# Editing a minibinder against PhnF

The target was PhnF, a phosphonate metabolism transcriptional regulator from Alphaproteobacteria.

Target sequence: MMMTQTLWRKISQNIERQIEEKELSPGDKLPTEYELSRQFMVNRHTVRRALSYLQDKGFIESTQGRGTFVRRPTRPVTLNRRPRFAEAVILQGRSPSVKVLRLDIRSSEPHVAAELGLAAGAPIVFLERLRLVDDEPTGLSLHHFSAERFPTFPEMYRARGTITQTLIDSGVPDYTRRRTSISSRLSMPMEAELLHVPRHIPLLIQRYLNVDGLGRPLEYGESRGTGEVTVEFPPPPTD

Starting binder: GVIEFYFRITDPEKAQRLAKLVLKLFKFLLKKFGPKGKEVRLDIENEIDPKTGKMIYNIRLMIFTN

All structures and binding effects described here were computed, and none were measured.

## 1. Q16G

Gln16, in the binder's first helix, only grazed the target's Val231 and Phe233. The Q16G candidate showed reduced predicted binding. Glycine kept just a faint contact with Phe233, and its flexibility may have destabilized the helix. The starting design remained the current lead.

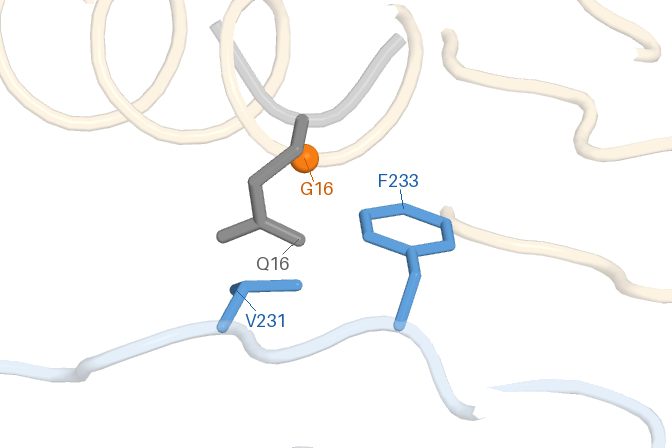
Q16G beside target Val231 and Phe233, with the old side chain gray, the new residue orange and the target residues blue. Dashes in these pictures mark polar contacts in a single prediction; some don't hold up in repeat predictions, and the text doesn't count them.

## 2. N46E

Asn46, in the binder's second strand, made a backbone hydrogen bond with target Arg178 and rested against Pro234. When N46E was introduced into the current lead, predicted binding weakened. Glutamate kept both contacts, but binder Met55 lost target Pro237. The new charge formed no salt bridge, so it may have shed water without compensation.

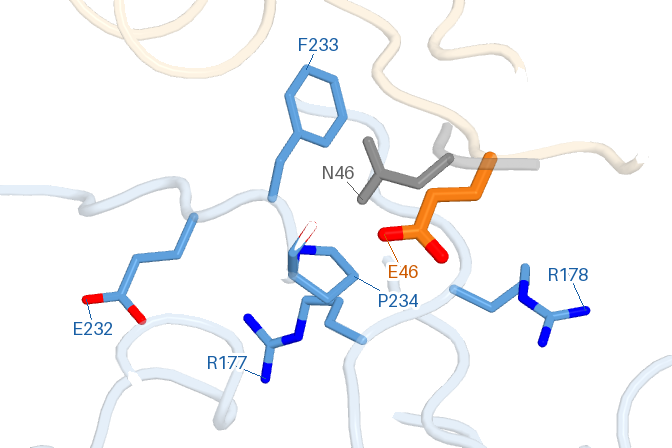
N46E with target Arg177, Arg178, Phe233 and Pro234.

## 3. N46Y

The same asparagine, beside target Arg178 and Pro234, became tyrosine. For the N46Y candidate, predicted affinity improved, making it the current lead. Tyrosine kept the backbone bond and lay against target Asn80, Arg81, Arg178 and Phe233, while binder Met55 traded target Pro237 for Arg81. The broad ring probably helped by bridging target loops that asparagine could not span.

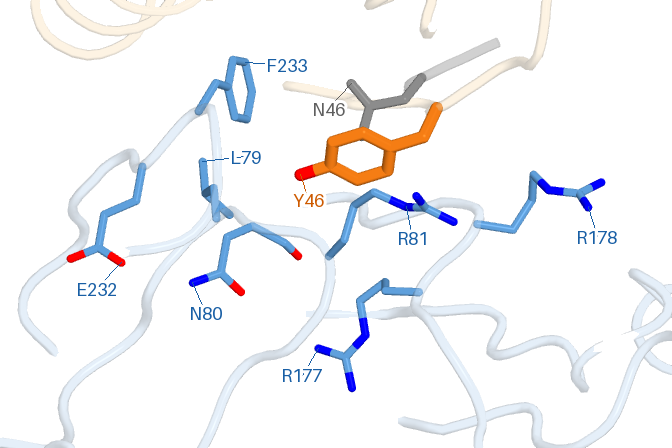
N46Y with target Asn80, Arg81, Arg178 and Phe233.

## 4. L42Q

Leu42, in the binder's second strand, met target Ile182 through both its side chain and a backbone hydrogen bond. The predicted binding outlook for L42Q was strongly negative. No reliable bound arrangement emerged, so new contacts could not be assigned. A polar amide was probably a poor partner for this hydrophobic patch.

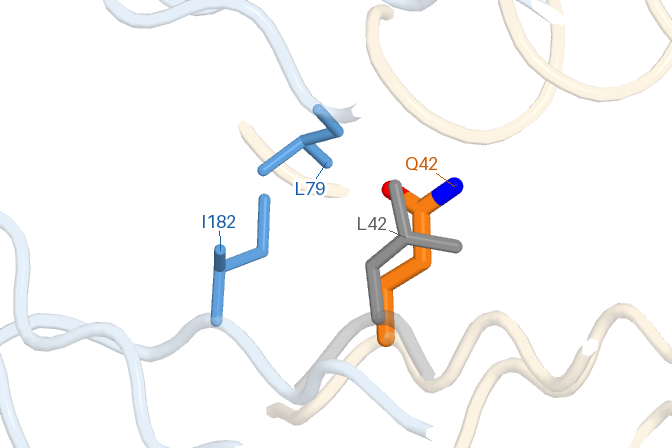
L42Q with target Leu79 and Ile182.

## 5. F26M

Phe26, in the binder's first helix, leaned on target Ile182 and Ser183. The F26M candidate showed reduced predicted binding. Methionine touched both and added Ser184, but binder Gln16 lost a hydrogen bond to target Phe233, and binder Tyr46 lost target Arg81. Although other contacts formed, the rigid ring may have seated the helix better.

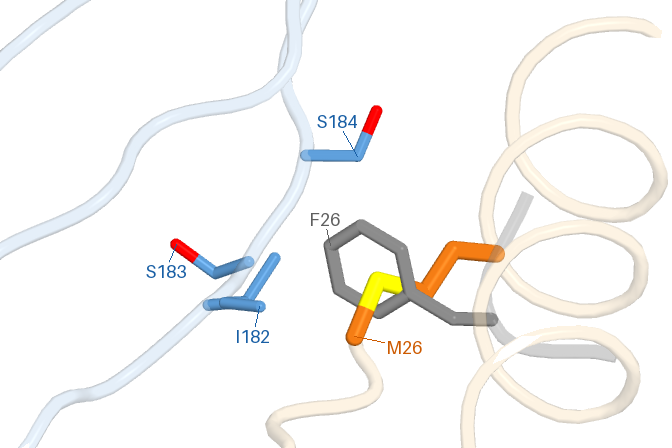
F26M with target Ile182, Ser183 and Ser184, the old binder overlaid on the new pose.

## 6. M55I

Met55, in the binder's third strand, lay against target Arg81. With M55I introduced, predicted binding improved, and N46Y/M55I became the current lead. Isoleucine touched the same arginine, so the contacts did not explain the gain. Its beta-branched side chain favors strands and may have steadied this one.

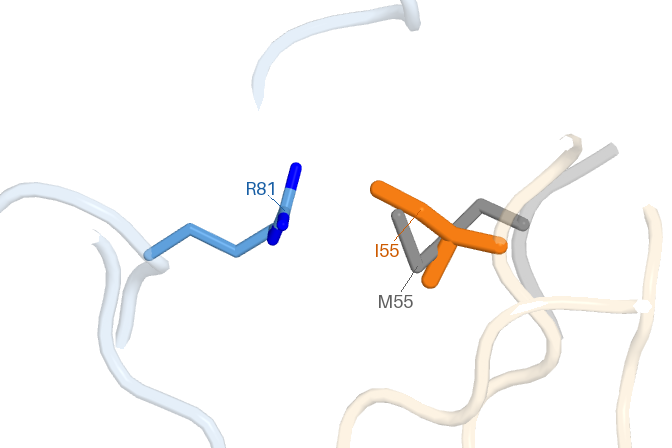
M55I with target Arg81.

## 7. L42F

Binder Leu42, paired with target Ile182, was next changed to phenylalanine. For this candidate, predicted affinity declined. The new residue kept leucine's contacts and reached target Leu79, but binder Phe26 lost target Ser183. The extra bulk may have disturbed neighboring packing, suggesting that size mattered here along with hydrophobicity.

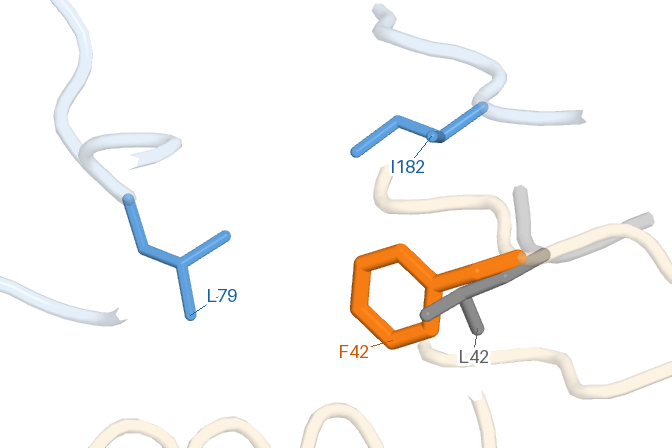
L42F with target Leu79 and Ile182.

## 8. A15V

Ala15, in the binder's first helix, sat against target Phe233. The computed binding outlook for A15V was strongly negative. Valine made no lasting target contact, the binder shifted, and its Gln16 and Ala19 lost interactions with Phe233. A branched side chain was probably too large for this close approach, and valine also suits helices less well.

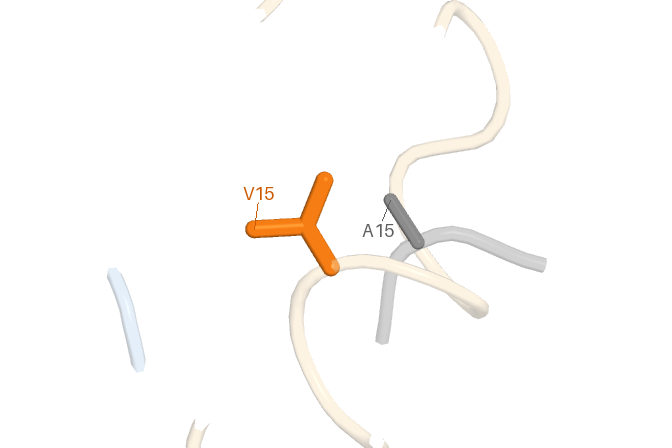
A15V, with the old binder overlaid on the new pose.

## 9. P12E

Pro12, in the binder's first helix, had no persistent contact with the target. The P12E candidate showed essentially unchanged predicted binding and was not carried forward. Glutamate reached target Phe233 and Pro234, but a charged side chain probably gained little from these nonpolar partners.

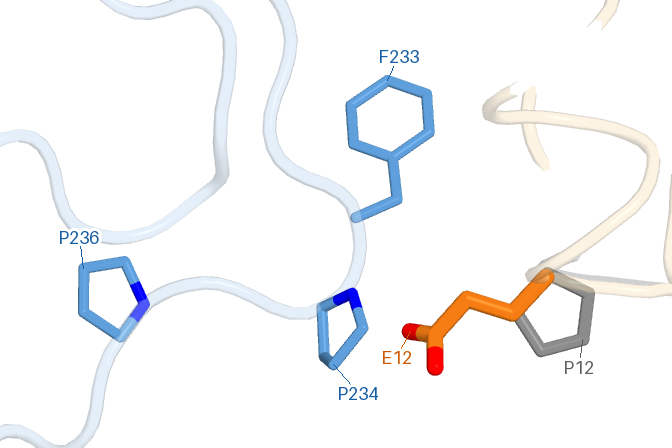
P12E with target Phe233, Pro234 and Pro236.

## 10. I44W

Ile44, in the binder's second strand, touched target Leu79 and Phe233 and made a backbone hydrogen bond with Thr180. When I44W was introduced, predicted binding weakened sharply. Tryptophan retained Thr180 and Phe233 but lost Leu79, and binder Ala15, Phe26 and Leu42 all lost packing contacts. The large indole likely wedged the surfaces apart.

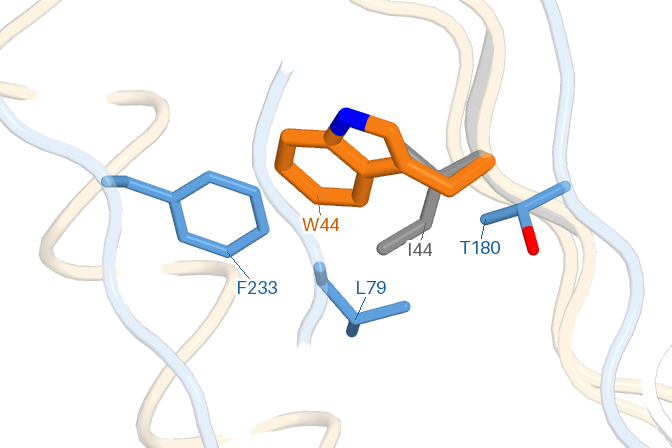
I44W with target Leu79, Thr180 and Phe233.

## 11. K27W

Lys27, in the binder's first helix, lightly brushed target Val229. For the K27W candidate, modelled affinity declined. Tryptophan reached target Leu204 and binder Gln16 gained contacts, but binder Arg41 lost target Ser183. Accommodating the ring may have strained the fit, though the contacts gave no clear explanation.

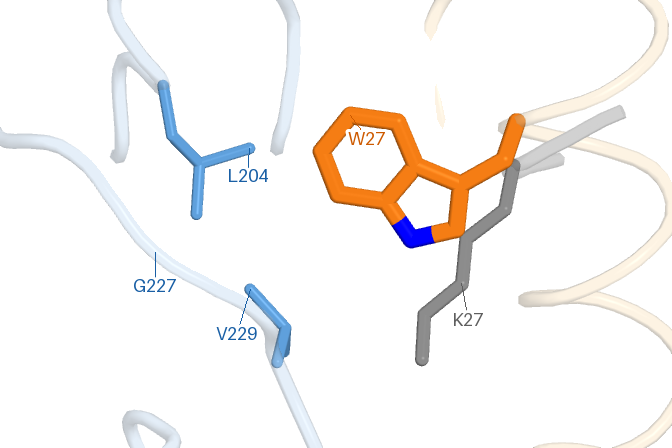
K27W with target Leu204, Gly227 and Val229.

## 12. Y46E

In the current lead, Tyr46 lay against target Asn80, Arg81, Arg177 and Phe233 and hydrogen-bonded to the backbones of Asn80 and Arg178. The predicted binding outlook for Y46E was strongly negative. Glutamate kept only the Arg178 bond and settled against Pro234, while binder Ile55 lost target Arg81. Even near arginines, a negative charge apparently could not replace the ring's packing.

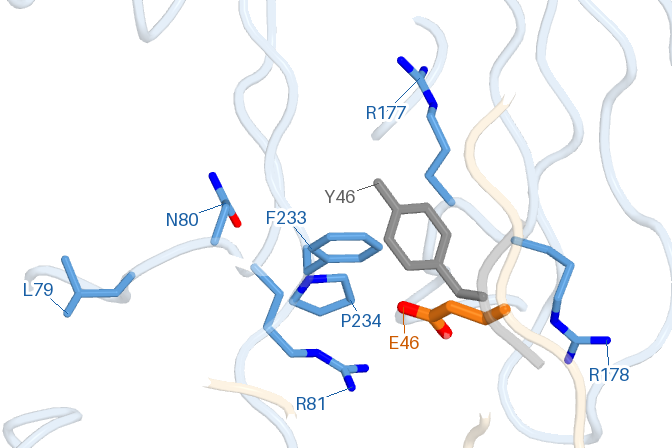
Y46E with target Asn80, Arg81, Arg177, Arg178, Phe233 and Pro234.

## 13. E45L

Glu45, in the binder's second strand, formed a salt bridge with target Arg178 and touched Arg179. The E45L candidate showed reduced predicted binding. Leucine contacted both arginines but could not pair with their charges, which probably accounted for the decline.

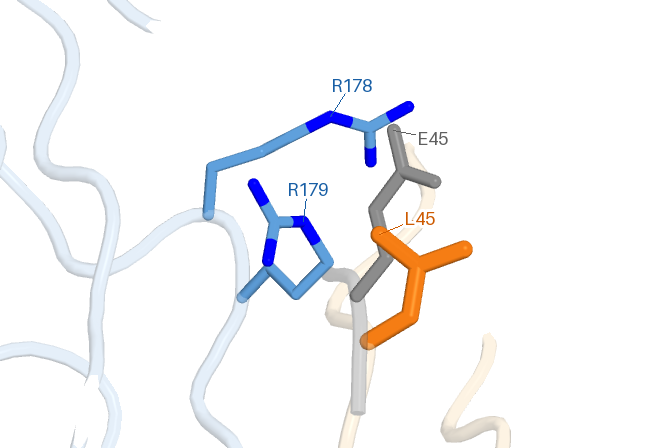
E45L with target Arg178 and Arg179.

## 14. D43Y

Asp43, in the same binder strand, hydrogen-bonded to target Ser181. Introducing D43Y into the current lead weakened predicted binding. Tyrosine left Ser181 for target Arg179, and binder Phe26 and Leu42 lost packing contacts. A short polar side chain seemed better matched to the small serine.

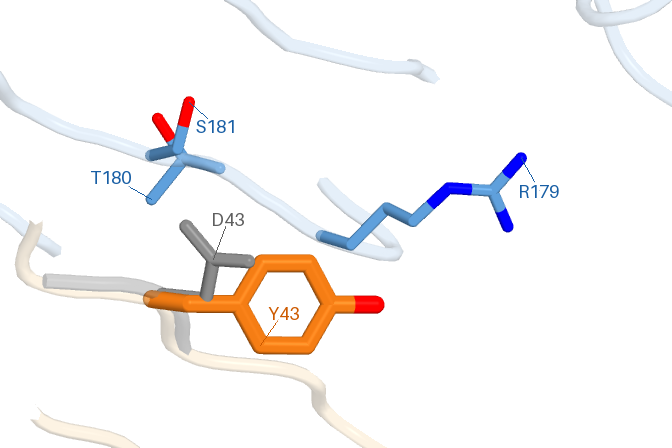
D43Y with target Arg179, Thr180 and Ser181.

## 15. L23Y

Leu23, in the binder's first helix, nestled against target Val229 and Thr230. For the L23Y candidate, predicted affinity fell steeply. Tyrosine hydrogen-bonded to the Val229 backbone, and binder Lys27 gained a salt bridge with target Glu228. However, binder Tyr46 lost its bond to target Asn80, and binder Arg41 lost target Ser183. The larger side chain may have gained local contacts at the expense of the strand's fit.

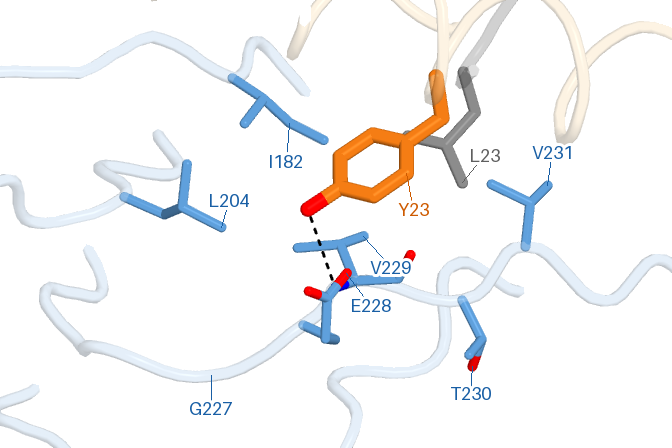
L23Y with target Glu228, Val229, Thr230 and Val231.

## 16. Y46H

Binder Tyr46, which spanned target Asn80, Arg81, Arg177 and Phe233, became histidine. The expected binding outlook for Y46H was strongly negative. Only the backbone bond with target Arg178 survived at this position. Aromatic character alone seemed insufficient, since the smaller, more polar ring lacked tyrosine's reach and hydroxyl.

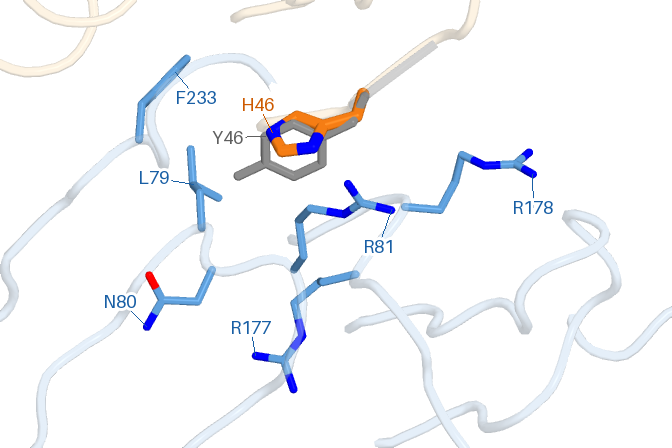
Y46H with target Asn80, Arg81, Arg177, Arg178 and Phe233.

## The final design and what PhnF wants

The best design was N46Y/M55I, with a confidently modelled interface and far better predicted binding than the start.

Final binder: GVIEFYFRITDPEKAQRLAKLVLKLFKFLLKKFGPKGKEVRLDIEYEIDPKTGKIIYNIRLMIFTN

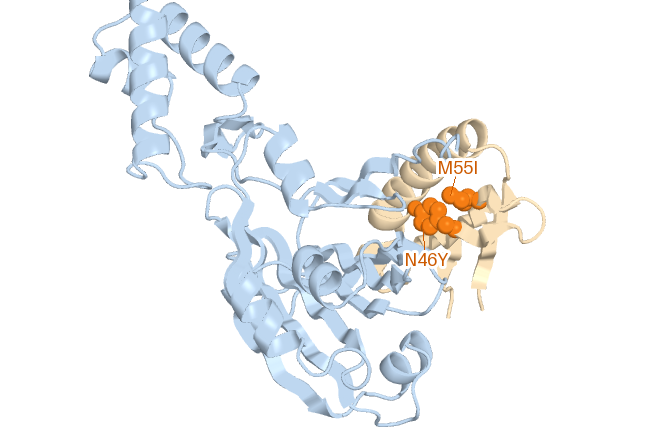
The final complex, with the target pale blue, the binder pale orange and the binder's Tyr46 and Ile55 side chains as orange spheres.

The predictions favor a binder strand whose positions 42, 44 and 46 pair with the backbones of target Ile182, Thr180 and Arg178. On the binder, they favor medium aliphatic side chains at 42 and 44, tyrosine at 46, and isoleucine at 55 against target Arg81. The intervening positions suit polar partners: binder Asp43 for target Ser181, and binder Glu45 for target Arg178.

Along the binder's helix, they favor small Ala15 and hydrogen-bonding Gln16 beside target Phe233, Leu23 against target Val229, and aromatic Phe26 over target Ile182. They argue against extra bulk at binder positions 15, 23, 27 and 42 through 44, glycine at 16, a polar side chain at 42, loss of the charge at 45, and glutamate or histidine at 46. A new contact was often predicted to be worth less than the existing fit it disturbed.